# Editing a nanobody against the sulfur reduction protein DsrE

The target is the sulfur reduction protein DsrE from Bacillota, possibly a single domain of it. The binder is a nanobody (VHH) of 125 residues.

Target sequence: MRRYQVLFHINETAKWTALLSNVSNLLGDLAEEGIAIEVVANGPAVIGYLPGEGEVEALAAMAALAERQVDFVACGNSLRARQIQPTALPDWVRVVPAAITELVKGQAKGYIYIKL

Starting nanobody: QVQLVESGGGLVQAGGSLRLSCAASGRTFSKYQFGWFRQAPGKEREFVAAIEANFEDTYYADSVKGRFTISRDNAKNTVYLQMNSLKPEDTAVYYCAANRVYSYSVSSPDEYDYWGQGTQVTVSS

This is the structural model for those sequences.
């Protein structure tokens, strides 16, 4: 049973490095107690998921965290607004129709909301 | 890409139970929304149940609510449909379906990108 459930929200591309550092620290600190982490990106931040558009090191860090069960999510509306096909994203990125709805649903399930 | 294979169908008496399984191939099983649909001869494919990738939200057609339970096991890459109190009108081919992009229209077959081959369920009176 997971004791902690956390939603990280990012909507600025410049915030990815800081967000990933915090996710990594939190995952390490609370691994024994059980933690579920979801990262929801909307607006320009969805570009961080694109190979070649985001920083190579950030994308590699995301992939490593996804292997450790961090749930990376992209806003479908934001992708559409930028003419990005969902299939252009790595296969470990989950796409939802609207980030705002995902954030509301997660918080309704008791997820702690963090926006840097 | 995901491939879906259903199993567990068969012949059962009315009032009985069956559990269907949908084995999914691929390393990103946990990212998919899954649904069960069914189609009786001469009828359109109809929605049975759906389960979201996260938050454990489930959805059911009114005709099966309270009798059927959808679940998923991410460790085994498998989706289940537990069918209790079966009725002759539940007789159909049952299909497992998946998409990677969530749809608010969980009951529409058009919203699912991947489909299994189906498994026959026959409920005798």

Residues are numbered sequentially along each chain, not by an antibody scheme. The site centers on a target strand running from Arg94 to Val96, flanked by loops that carry Trp92 and Pro97. Beside it, a helix presents Glu102, Lys105, Gly106 and Lys109. In the starting design, the nanobody's CDR1 lies near the Trp92 loop, CDR2 faces the helix, and CDR3 runs along the strand.

Nothing here is measured in an experiment: the structures and the effects on binding are all computational predictions. Each variant is built on the running best and compared with it.

## 1. F55Q and Y104W

Together, F55Q in CDR2 and Y104W in CDR3 give a predicted loss. In the starting design, binder Phe55 rests against the target's Glu102, Lys105, Gly106, Lys109 and Tyr111, while binder Tyr104 lies on target Pro97 and Thr101. The variant cannot be placed reliably, so its contacts are unknown. Glutamine gives up a flat nonpolar face and tryptophan needs more room, and either could be responsible. Neither edit is kept.

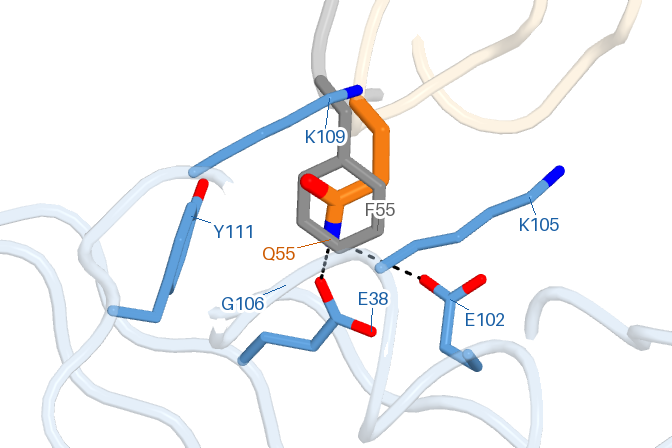
F55Q near target Glu102, Lys105, Gly106, Lys109 and Tyr111, with the old side chain in gray, the new one in orange and target residues in blue. These views use one predicted model apiece and draw its polar contacts as dashes; some don't hold up in repeat predictions, and the text doesn't count them.

## 2. A53H, Y102F and S103G

With A53H, Y102F and S103G, the modelled interaction gets weaker. Beforehand, binder Ala53 only grazes target Arg94, and binder Ser103 has no lasting contact. Binder Tyr102 covers target Arg94, Val96 and Pro97 and makes a backbone-to-backbone hydrogen bond with Val95.

No dependable binding geometry emerges for the variant. Histidine adds bulk, phenylalanine removes a hydroxyl and glycine may loosen CDR3, but their effects cannot be separated. The starting design remains the running best.

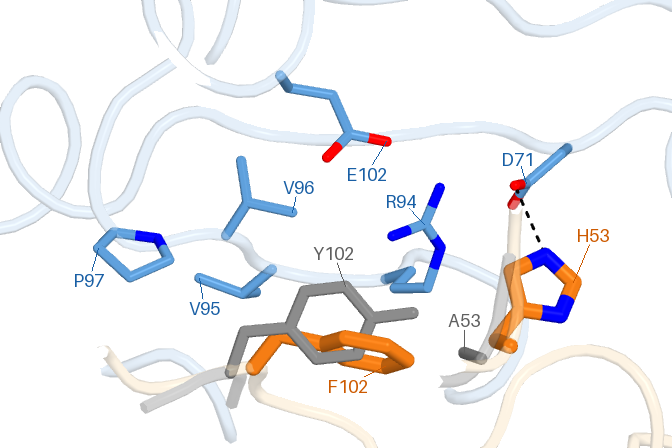
Y102F and A53H near target Arg94, Val95, Val96 and Pro97.

## 3. K31G

K31G, in CDR1, is computed to be unfavorable. Binder Lys31 forms a salt bridge with target Asp71 and leans on Trp92, and glycine has no side chain to do either. The variant's position on the target is uncertain. Lost contact, a more flexible loop or both could account for the result, and Lys31 stays.

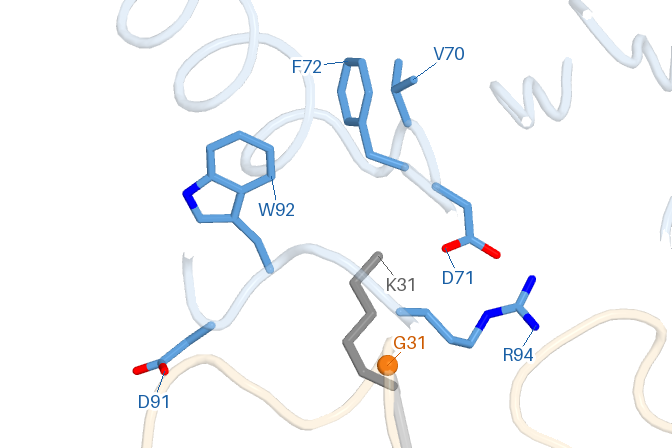
K31G near target Asp71, Trp92 and Arg94.

## 4. D57N

Predicted affinity increases with D57N in CDR2. Binder Asp57 forms salt bridges with target Lys105 and Lys109. The neutral Asn57 instead hydrogen-bonds to Lys109, and binder Tyr59 picks up a hydrogen bond to Lys105.

Both lysines therefore still have partners. Exposed salt bridges often contribute little, because water already solvates the charges well, which may be why hydrogen bonds can replace them here. This variant becomes the running best.

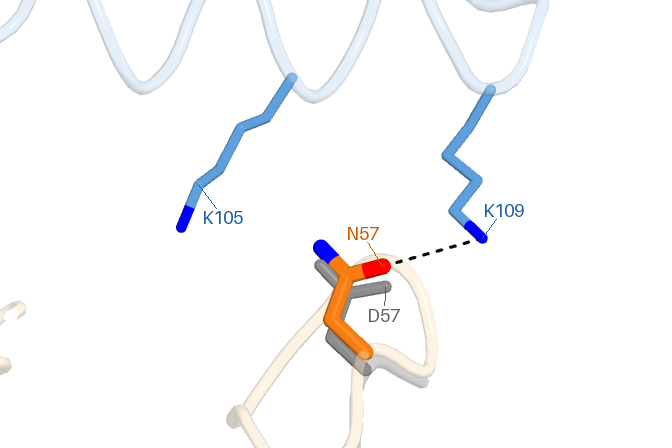
D57N beside target Lys105 and Lys109.

## 5. F55H

F55H is expected to hurt. It replaces the binder phenylalanine that lies across target Gly106, between Glu102, Lys105, Lys109 and Tyr111, and the variant finds no trustworthy placement.

A glycine on a helix leaves a shallow hollow, here bordered by the hydrocarbon stems of longer side chains. A nonpolar ring probably suits that surface better than the smaller, more polar histidine, a reading that also fits the glutamine in variant 1. Phe55 is retained.

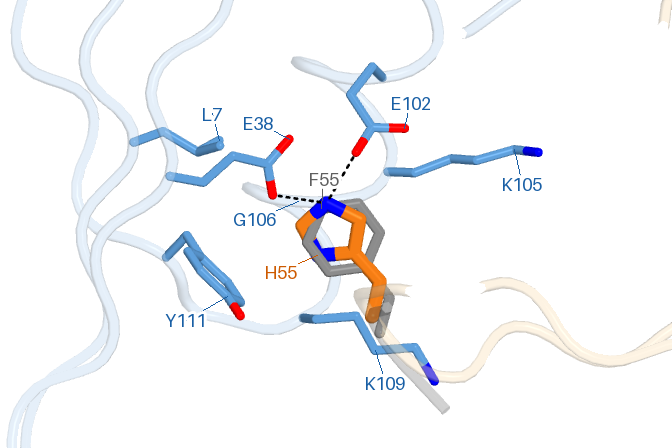
F55H near target Glu102, Lys105, Gly106, Lys109 and Tyr111.

## 6. K31I and Y102E

Pairing K31I with Y102E brings a predicted gain. In the running best, binder Lys31 bonds to target Asp71 and the backbone of Val70. Ile31 trades these polar links for nonpolar contact with target Trp92 and Arg94. Unlike glycine, it still offers the target a side chain to lean on.

The binder's new Glu102 keeps the backbone hydrogen bond to target Val95 and the contact with Val96. It gives up the tyrosine's contact with Pro97 and forms a salt bridge to Arg94, though it also sits near the like charge of the target's own Glu102. Binder Tyr59 loses its bond to Lys105. Neither edit can be credited alone, and both are carried forward.

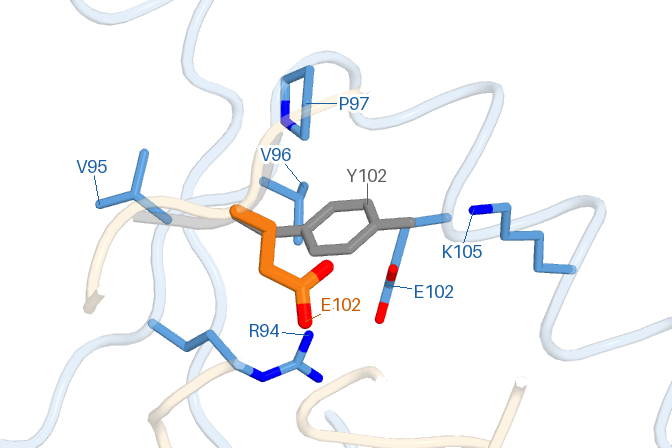
Y102E near target Arg94, Val95, Val96, Pro97 and Glu102.

## 7. N54S

The modelled interaction gets stronger with N54S in CDR2. In the running best, binder Asn54 hydrogen-bonds to target Glu38 and Asp71, whereas Ser54 bonds to target Arg94 and Glu102. A short hydroxyl side chain can both donate and accept hydrogen bonds, and may fit more easily between these oppositely charged residues. Ser54 joins the running best.

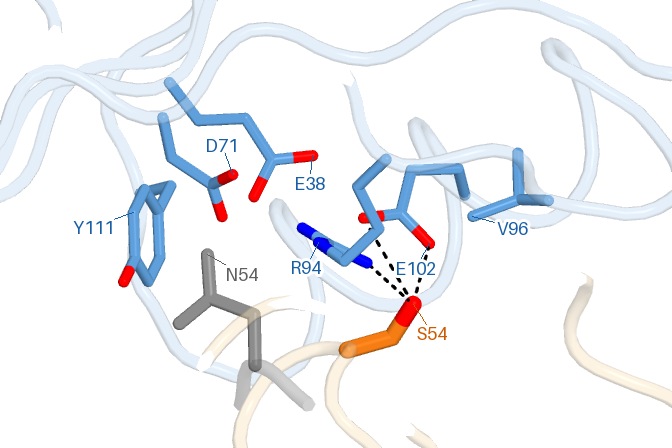
N54S among target Glu38, Asp71, Arg94 and Glu102.

## 8. Y104R

Predicted affinity decreases with Y104R in CDR3. Binder Tyr104 lies against target Pro97 and Thr101. Arg104 keeps only the proline contact and brings its positive charge close to target Arg80. Reduced packing and charge repulsion are both plausible costs, and the edit is dropped.

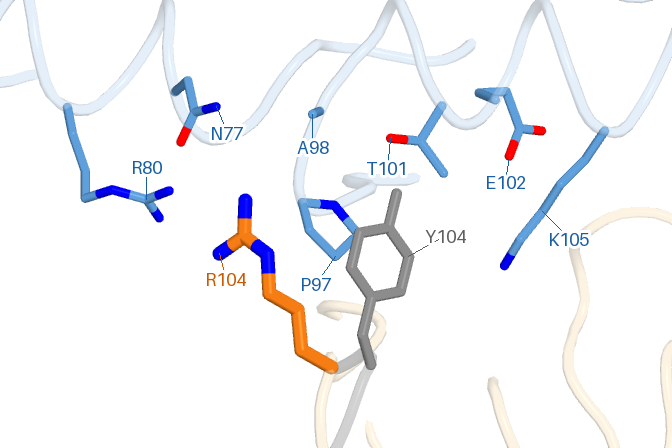
Y104R near target Arg80, Pro97 and Thr101.

## 9. E111A

E111A leaves predicted affinity about the same. Neither glutamate nor alanine at this CDR3 position makes persistent contact with the target, so removing the charge appears to matter little. The running best is unchanged.

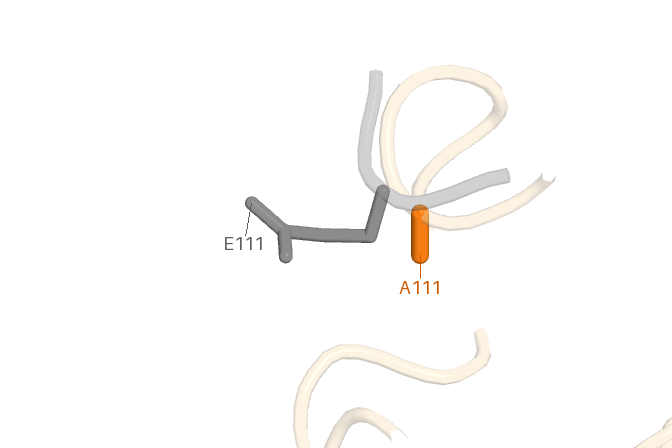
E111A, with no target residue close enough to be drawn.

## 10. A53V

A53V, in CDR2, produces a predicted loss. Binder Ala53 and Val53 both touch target Arg94, and the variant even adds a hydrogen bond from binder Arg100 to the backbone of target Pro86. The contacts do not explain the result. The position may have little room for anything larger, which would also fit the histidine in variant 2. Ala53 stays.

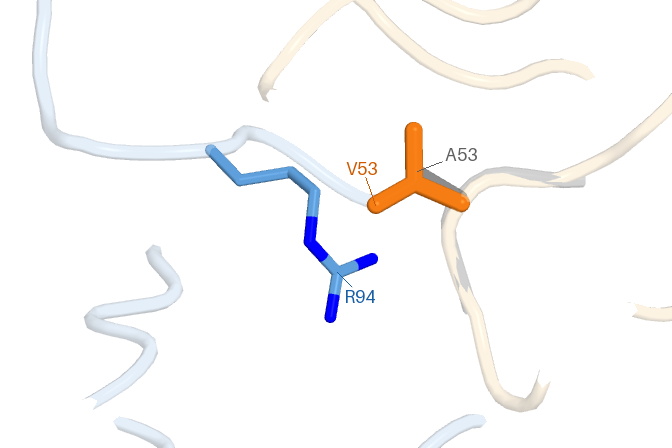
A53V beside target Arg94.

## 11. S30W, E52Y and N57E

The combination of S30W, E52Y and N57E is computed to be favorable. Binder Ser30 only brushes target Arg94, while the much larger Trp30 settles against target Trp92. E52Y gives up a salt bridge to target Lys105, which the tyrosine hardly reaches. Binder Glu57 now forms a salt bridge to that lysine and lies along both Lys105 and Lys109, replacing the asparagine's hydrogen bond.

Elsewhere, binder Arg27 gains a salt bridge to target Glu67, while Phe55 loses contact with target Glu38 and Tyr104 with target Thr101. The added aromatic contact is a plausible contributor, but no edit is isolated. All three enter the running best.

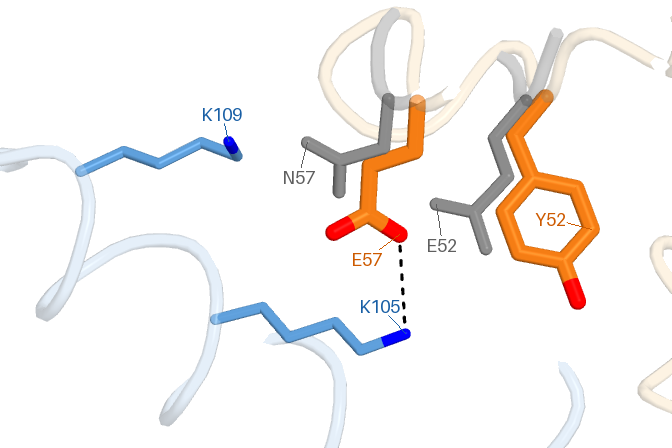
N57E and E52Y near target Lys105 and Lys109.

## 12. E57N and Y104R

E57N with Y104R weakens the modelled interaction. Binder position 57 exchanges its salt bridge and packing against the target lysines for a hydrogen bond to Lys109. Arg104 touches target Pro97 just as the tyrosine does, and binder Phe55 regains target Glu38.

Variant 8 casts suspicion on the arginine, but no close approach to target Arg80 appears here, so that repulsion cannot be the general explanation. Neither edit is adopted.

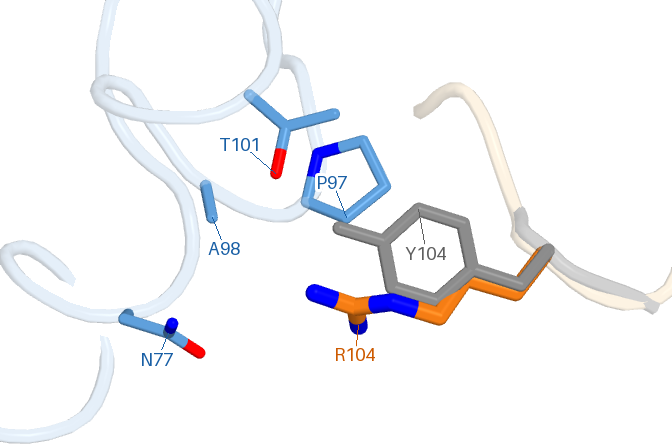
Y104R near target Pro97, Ala98 and Thr101.

## 13. E57N and V106Y

E57N with V106Y makes no clear difference to predicted affinity. Binder Asn57 again hydrogen-bonds to target Lys109 in place of the glutamate's contacts, and CDR3 position 106 stays clear of the target with either side chain. Binder Phe55 adds contact with target Leu7 and Glu38, and Tyr104 with Thr101, while Arg27 loses its salt bridge to Glu67.

Asparagine and glutamate thus seem comparable at position 57, which points to Arg104 as the likelier cost in variant 12. The running best stands.

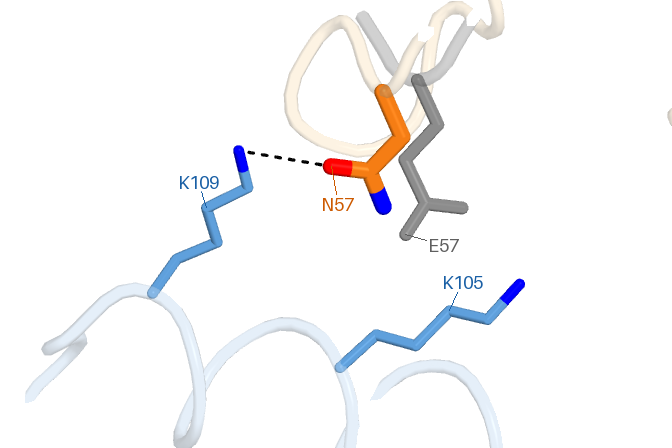
E57N beside target Lys105 and Lys109.

## 14. E56G, Y104R and D113S

Taken together, E56G, Y104R and D113S are expected to hurt. Binder positions 56 and 113 have no stable target contact before or after. Arg104 keeps the contact with target Pro97 but again approaches Arg80. Binder Arg27 also loses its salt bridge to target Glu67, and Glu57 its contact with Lys109. The pattern resembles variant 8, although the other edits may contribute. None is kept.

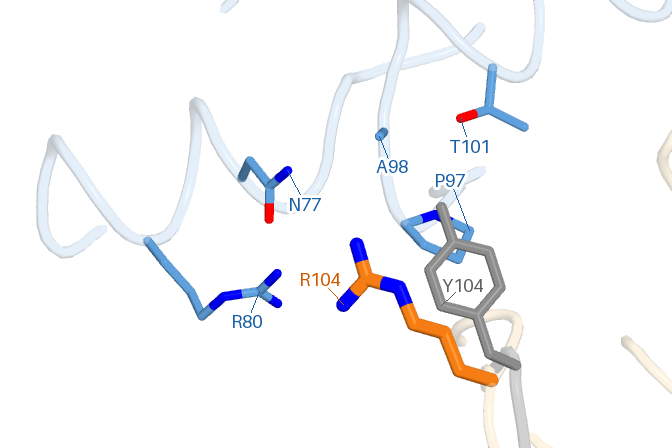
Y104R near target Arg80, Pro97 and Thr101.

## 15. Q33N, Y104R and D110S

Q33N, Y104R and D110S together yield a predicted gain. Binder position 33 in CDR1 and position 110 in CDR3 make no sustained target contact in either form. Arg104 rests on target Pro97, this time with no close approach to Arg80.

The other changes are indirect. Binder Trp30 gains contact with target Gln69, and binder Arg100 gains a hydrogen bond to the backbone of Leu89 and contact with Arg94. Binder Thr28 loses its hold on target Asp91, and binder Glu102 its salt bridge to Arg94. The two edits away from the interface may reshape the loops enough to accommodate or offset the arginine, but the contacts do not establish a cause. All three are carried forward.

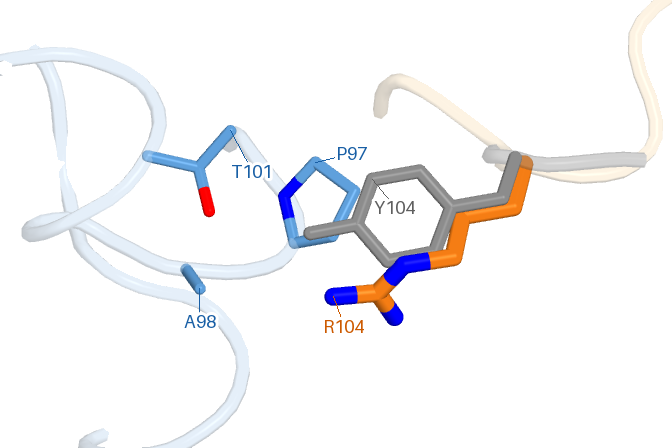
Y104R near target Pro97, Ala98 and Thr101.

## The final design

Variant 15 is the best overall, with a large predicted gain over the start and a confidently modelled interface. Relative to the start, it carries S30W, K31I, Q33N, E52Y, N54S, D57E, Y102E, Y104R and D110S.

Final nanobody: QVQLVESGGGLVQAGGSLRLSCAASGRTFWIYNFGWFRQAPGKEREFVAAIYASFEETYYADSVKGRFTISRDNAKNTVYLQMNSLKPEDTAVYYCAANRVESRSVSSPSEYDYWGQGTQVTVSS

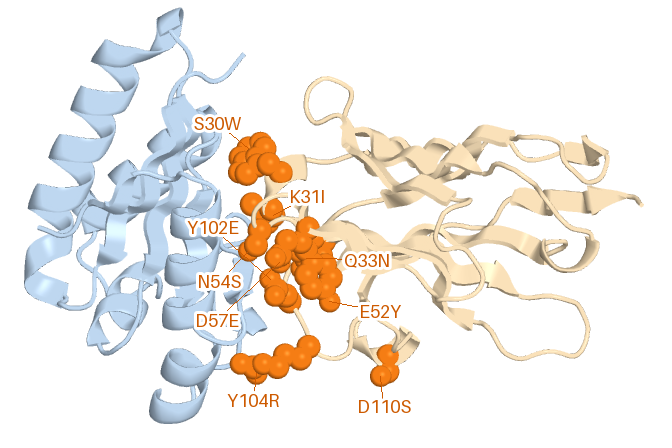
The whole final complex, with the target in pale blue, the binder in pale orange and side chains that differ from the start as orange spheres.

## What this target wants from a binder

In CDR2, the predictions favor a nonpolar aromatic ring at binder position 55, lying over target Gly106 and its neighbors. They also favor a small alanine at 53, against target Arg94, and a serine at 54, bonding to target Arg94 and Glu102. Position 57 faces the target lysines, where asparagine or glutamate serves and a negative charge seems optional.

In CDR3, the favored design grips the target's backbone. Binder Arg100 hydrogen-bonds to the main chain of target Pro86, Leu89, Pro90 and Val93, and binder Val101 provides nonpolar contact with Pro86 and Val95. Position 102 pairs backbone to backbone with target Val95 as either tyrosine or glutamate. Position 104 covers target Pro97, where tyrosine is the safer choice, since arginine accompanies a predicted gain only alongside Q33N and D110S.

In CDR1, the predictions favor substantial nonpolar side chains, though these are tested only in combinations. Binder Ile31 meets target Trp92 and Arg94, and Trp30 ends up against target Ala66, Gln69 and Asp71. Nearby, binder Arg27 pairs with target Glu67.

The predictions argue against polar replacements for Phe55, extra bulk at position 53, glycine at position 31 and, more tentatively, a positive charge near target Arg80.